# Reading a nanobody interface with a glutaredoxin domain, one substitution at a time

The target is a glutaredoxin domain-containing protein from Bacillaceae, possibly just one domain of it: MEQLTLYTITSCIECGKIKSYLNKKEIPFEEINLFEQPNKQQELLNYTGDSIVPTIIHMGKVLEIGDL

The starting binder is a 125-residue nanobody (VHH): EVQLVESGGGLVQPGGSLRLSCAASGVIYPVVLVGWFRQAPGKGREFVATHLRSYDIDRTNYADSVKGRFTISRDNAGNSVYLQMNSLRAEDTAVYYCLFWALDADNGGRARAYWGQGTQVTVSS

Residues are numbered sequentially along each chain, not by an antibody scheme. Every structure and binding effect described here is computed, and none is measured.

The site includes the target's loop at I9 to C12, its stretch from L34 into the helix bearing P38 and Q41, and a short strand, S51 to V53, flanked by D50 and P54.

In the starting model, the binder's CDR3 lies along that strand, with A111 and A113 making backbone hydrogen bonds and R112 forming a salt bridge with target D50. Binder W101 nestles among target I9, L34, Q41 and the strand. Binder L33, L52, R59 and N61 gather around target F35, while framework residues F37 and F47 meet target P38. Each variant is compared with the working design, the best one so far.

## 1. A111Y

The first substitution is A111Y in CDR3, and the resulting nanobody is predicted to bind more tightly than the start. The alanine holds target V53 through a backbone hydrogen bond. Tyrosine keeps that bond and adds side-chain contact with target C12. The ring probably covers surface that a methyl group cannot reach, without disturbing the backbone pairing. This variant becomes the working design.

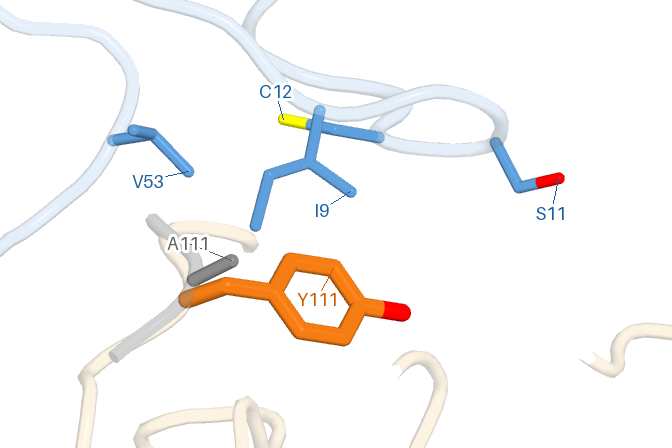
A111Y with target I9, S11, C12 and V53, showing the old side chain in gray, the new one in orange and target residues in blue. These views use one predicted model apiece and draw its polar contacts as dashes; only those that persist from model to model count as bonds in the text.

## 2. G108P

Placed in the working design, G108P seems to make little difference to predicted binding. This CDR3 glycine only grazes target E14, and proline has no lasting contact with the target. Elsewhere, binder L33 picks up target I9, with no evident benefit. Proline restricts a backbone that glycine leaves flexible, so the loop apparently tolerates some stiffening here. G108 stays.

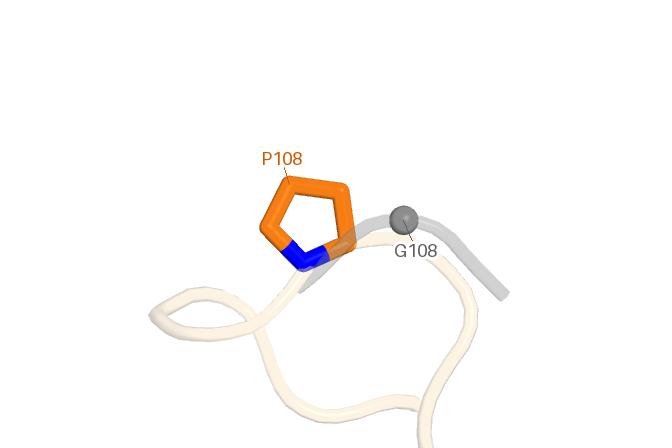
G108P, with no target residue near enough to be drawn.

## 3. V32L

If V32L is made in CDR1, the nanobody is expected to bind better. Valine only brushes target I9, T10 and S11, whereas leucine, one carbon longer, settles against I9, S11 and C12. Its neighbor on the binder, L33, also gains contact with I9. The likely explanation is that the extra nonpolar reach closes a gap against this target loop. The working design now carries both A111Y and V32L.

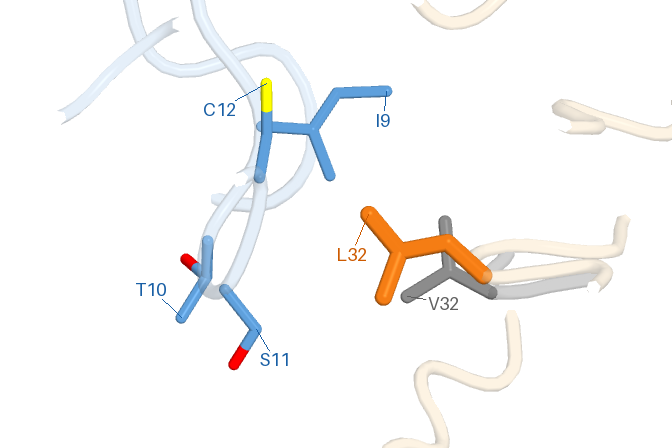
V32L with target I9, T10, S11 and C12.

## 4. R110Y

For R110Y, in CDR3, the prediction is weaker binding. In the working design, the arginine rests on target I52, V53 and P54 and forms a salt bridge with E64. Tyrosine keeps the packing and adds E14, but has no charge to offer E64.

The contacts alone do not settle the cause, although a broad, rigid ring may sit awkwardly between the strand and the acidic E14. Touching more of the target does not guarantee a better fit. R110 is retained.

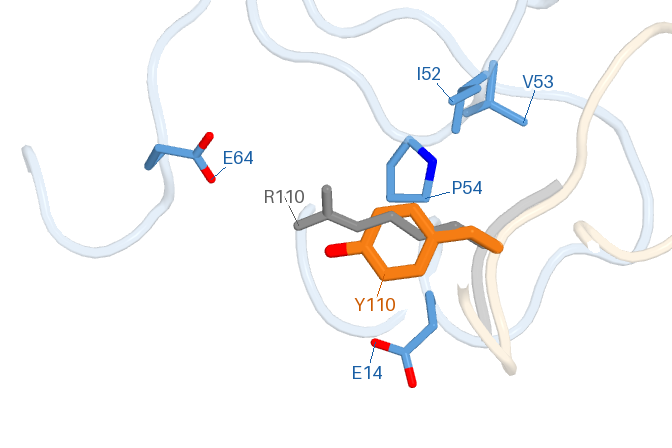
R110Y with target E14, I52, V53, P54 and E64.

## 5. V31P

Next comes V31P, which gives a binder predicted to be about as tight as the working design. Neither valine nor proline makes sustained contact with the target from this CDR1 position. Although it adjoins binder L32, adjacent side chains often point in different directions and can have very different roles. The substitution is not carried forward.

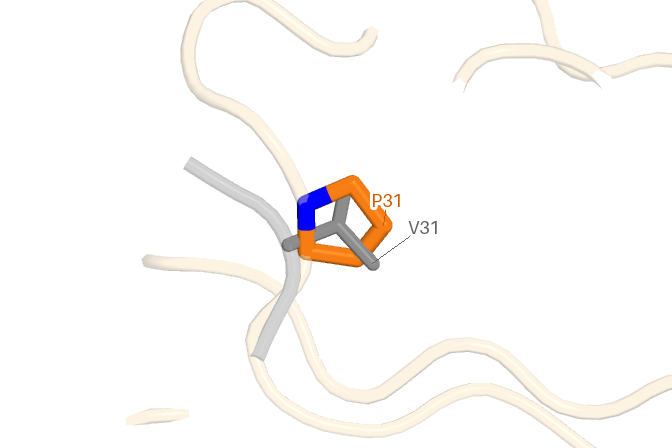
V31P, with no target residue within drawing range.

## 6. N107R

N107R, in CDR3, appears inconsequential for computed binding. The asparagine makes glancing contact with target I52, and the arginine finds no steady partner. The salt bridge between binder R110 and target E64 also disappears. That loss carries no evident cost, which suggests that the bridge contributes little. The working design keeps N107.

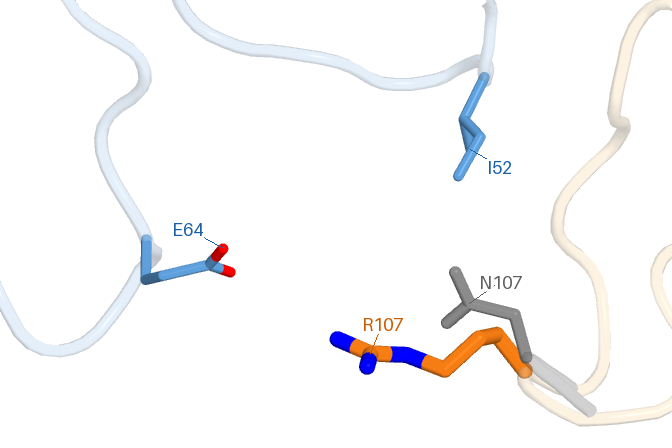
N107R with target I52 and E64.

## 7. Y29S

With Y29S, the nanobody is expected to bind about equally well. Removing an aromatic ring can be costly when it is buried at an interface, but this CDR1 tyrosine has no persistent target contact, and neither does the serine. There seems to be little here to lose or gain, and Y29 remains.

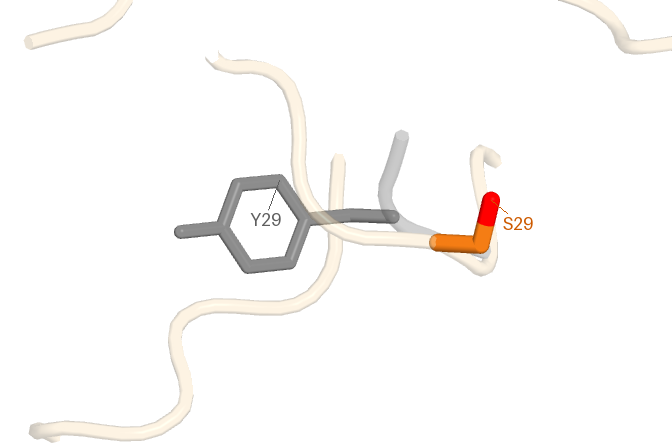
Y29S, with no target residue close enough to show.

## 8. A113T

The call on A113T is a drop in predicted binding. This CDR3 alanine pairs with target S51, backbone to backbone. Threonine preserves the pairing and adds another hydrogen bond to the S51 backbone, so the contacts alone would suggest a gain.

One plausible reading is that the branched side chain crowds a spot where the two chains run close together. A new hydrogen bond must also repay the cost of stripping water from its partners. A113 is kept.

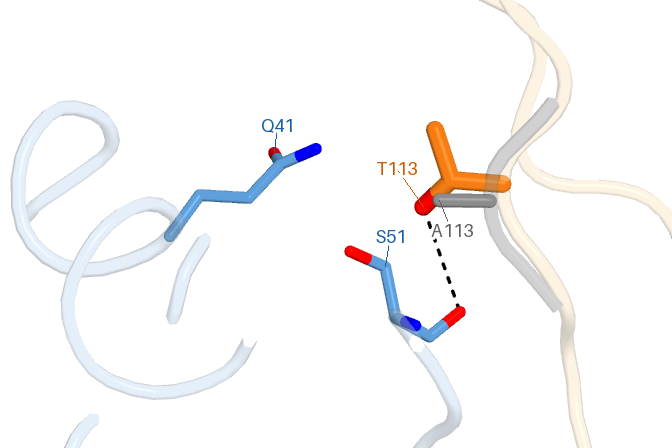
A113T with target Q41 and S51.

## 9. D56T

Under evaluation here is D56T in CDR2, and the modelled binding is essentially unchanged. Neither residue engages the target steadily, although the position lies near target S11. Removing the negative charge appears to matter little when it has no partner across the interface. The working design stays as it is.

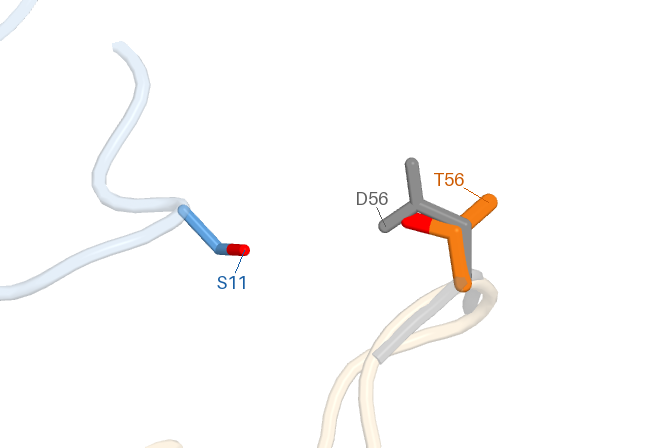
D56T with target S11.

## 10. R112Q

In the working design, R112Q looks highly unfavorable to predicted binding. The CDR3 arginine both lies against target I52 and forms a salt bridge with D50. Glutamine keeps the I52 contact but, being shorter and neutral, loses the bridge.

The changes spread well beyond this position. Binder L32 comes away from target I9, S11 and C12. Meanwhile, binder R45 gains a backbone hydrogen bond to target Q42, binder W101 meets target F35, and binder Y111 meets target I9. This pattern suggests that the charge pair helps set how the whole nanobody sits. R112 stays.

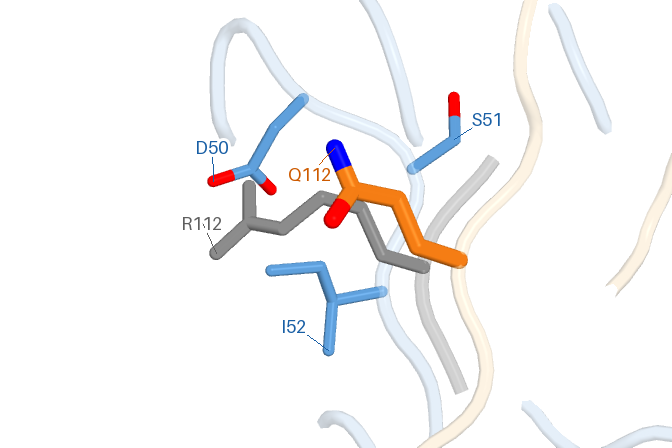
R112Q with target D50, S51 and I52.

## 11. R110G

If R110G is made, the nanobody should bind about as well as before, according to the prediction. Glycine gives up the arginine's packing on target I52, V53 and P54, along with the E64 salt bridge, and only skims E14, V53 and P54.

This sharpens the reading of R110Y. If the entire side chain is dispensable, the lost bridge is unlikely to explain the tyrosine's penalty, and a poor fit of the ring becomes more plausible. The glycine is not adopted.

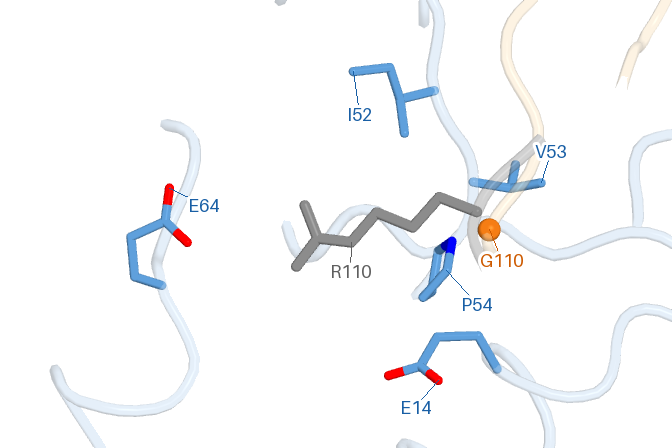
R110G with target E14, I52, V53, P54 and E64.

## 12. A113L

For A113L, the computed verdict is much weaker binding. Leucine retains the backbone bond to target S51 and presses its side chain against Q41 and S51. Elsewhere, binder L33 loses target I9, binder R59 loses its packing on target F35, and binder N61 loses its hydrogen bond to the F35 backbone. Binder W101 gains contact with F35.

Leucine seems to act as a wedge, making room for itself at the expense of distant contacts. Together with the smaller penalty for threonine, this points to a size limit at position 113. Alanine remains.

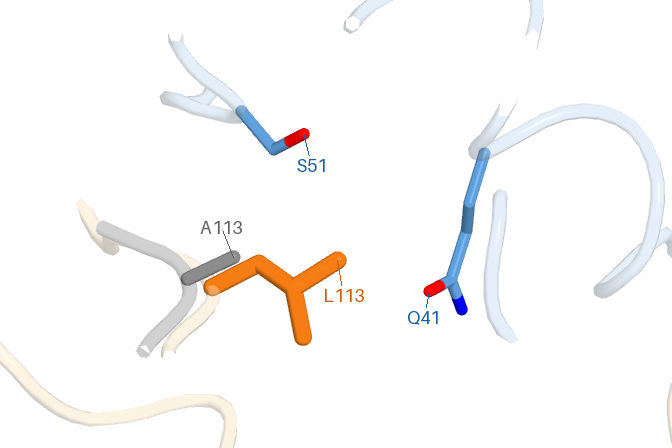
A113L with target Q41 and S51.

## 13. G109L

The substitution now is G109L, and the resulting binder is predicted to match the working design. Glycine and leucine alike make only marginal contact with target E14 from this part of CDR3. A hydrophobic side chain generally needs a nonpolar surface to bury against, and this one apparently finds none. G109 is left in place.

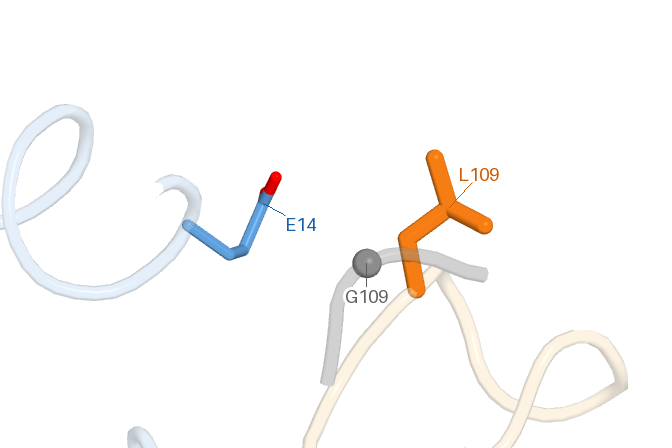
G109L with target E14.

## 14. R110K

R110K seems to leave predicted binding about where it is. Lysine keeps the positive charge and still lies on target I52 and P54, but loses the V53 contact and the E64 salt bridge. As with glycine, these losses have no clear cost. Position 110 appears to accept a flexible side chain, or none, more readily than a tyrosine ring. The arginine stays.

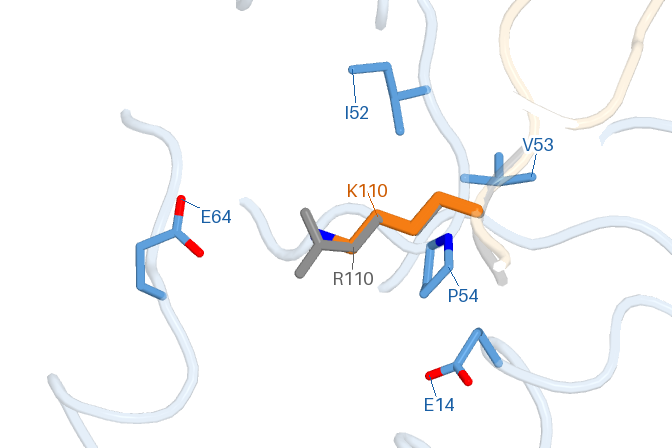
R110K with target E14, I52, V53, P54 and E64.

## 15. L32Q

If L32Q is made, the nanobody is expected to bind worse. Leucine's packing on target I9, S11 and C12 gives way to faint contact with T10 and S11. Binder W101 also loses a hydrogen bond that it makes to target Q41 in the working design. Binder T50 gains target F35 and binder Y111 gains target I9, but these evidently do not compensate.

Glutamine has ample length, yet its polar amide is a poor partner for isoleucine and cysteine. Taken with valine, it suggests that this position needs both reach and hydrophobicity. L32 is retained.

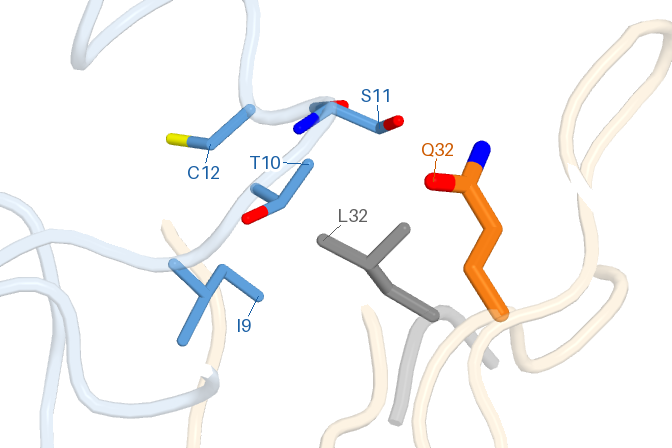
L32Q with target I9, T10, S11 and C12.

## 16. G108E

With G108E, the predicted effect on binding is negligible. Like glycine, glutamate has only fleeting contact with target E14, so the two negative charges may simply stay apart. The bridge from binder R110 to target E64 is lost, again without evident cost. Position 108 thus tolerates both proline and an acid, but neither replaces the glycine.

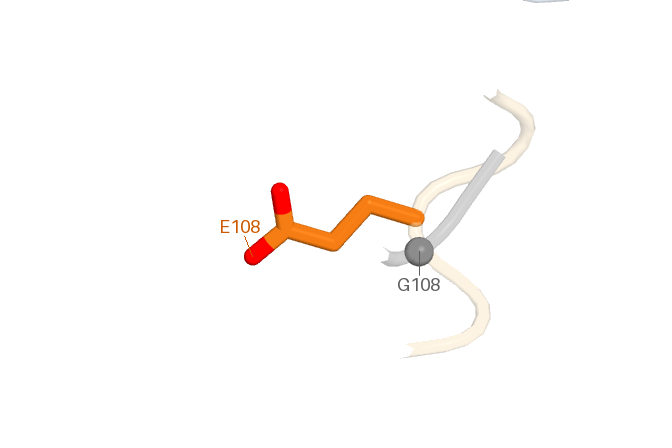
G108E, with no target residue lying close enough to draw.

## 17. R112F

Here the substitution is R112F, and the binder is predicted to be far looser than the working design. Phenylalanine maintains contact with target I52 but cannot form a salt bridge with D50. The rearrangement seen with glutamine recurs: binder L32 leaves target I9, S11 and C12, while binder R45, W101 and Y111 gain target Q42, F35 and I9, respectively.

When a polar and an aromatic replacement have the same consequences, the likeliest cause is what both lack, here the positive charge reaching D50. R112 is kept.

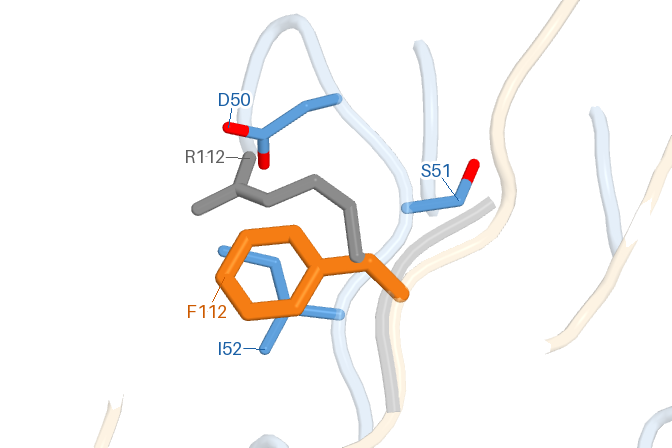
R112F with target D50, S51 and I52.

## 18. R59L

R59L, in CDR2, appears roughly neutral for modelled binding. The arginine lies against target F35 and forms a salt bridge with E36. Leucine preserves the F35 contact and drops the bridge, and binder S54 loses its hydrogen bond to target S11. Arginine's hydrocarbon stem may be its useful part here, a role that leucine can also fill. The working design keeps R59.

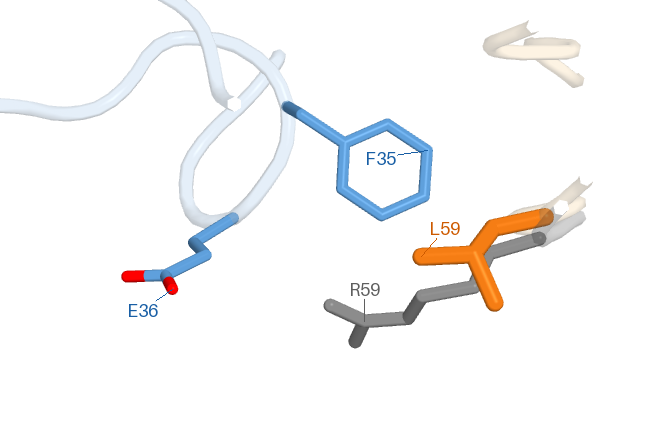
R59L with target F35 and E36.

## The final design

The best design overall carries V32L and A111Y and is predicted to bind better than the start, with moderate confidence in its modelled interface.

Its sequence is: EVQLVESGGGLVQPGGSLRLSCAASGVIYPVLLVGWFRQAPGKGREFVATHLRSYDIDRTNYADSVKGRFTISRDNAGNSVYLQMNSLRAEDTAVYYCLFWALDADNGGRYRAYWGQGTQVTVSS

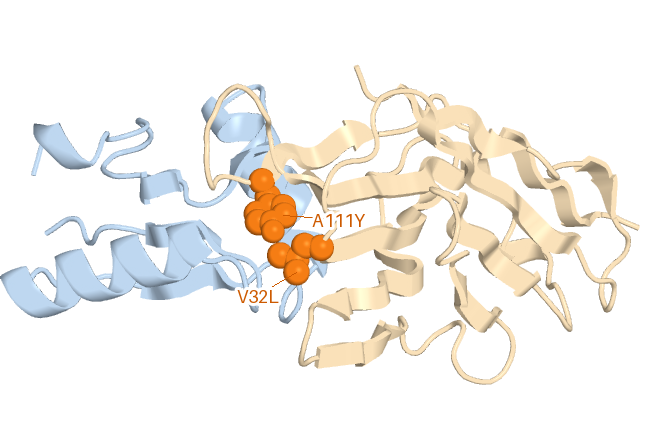
The final complex, with the target in pale blue, the binder in pale orange and the side chains that differ from the start as orange spheres.

## What this target wants from a binder

The predictions favor a CDR3 paired backbone to backbone with target S51 and V53. Along this stretch, they favor tyrosine at binder 111 to reach target C12, arginine at 112 to meet target D50, and a small alanine at 113. At binder 32, they favor leucine, which is long and nonpolar enough to fit against target I9, S11 and C12.

Binder W101, the residues around target F35, and the framework phenylalanines at target P38 also carry the modelled interface. Of these, only R59 is varied, so their individual needs are largely untested.

The predictions argue against removing the charge at 112, enlarging 113, putting polar glutamine at 32 or placing tyrosine at 110. The salt bridges to target E36 and E64 look dispensable, unlike the one to D50. The substitutions tried at binder 29, 31, 56 and 107 to 109, all positions with little or no target contact, bring no predicted gain.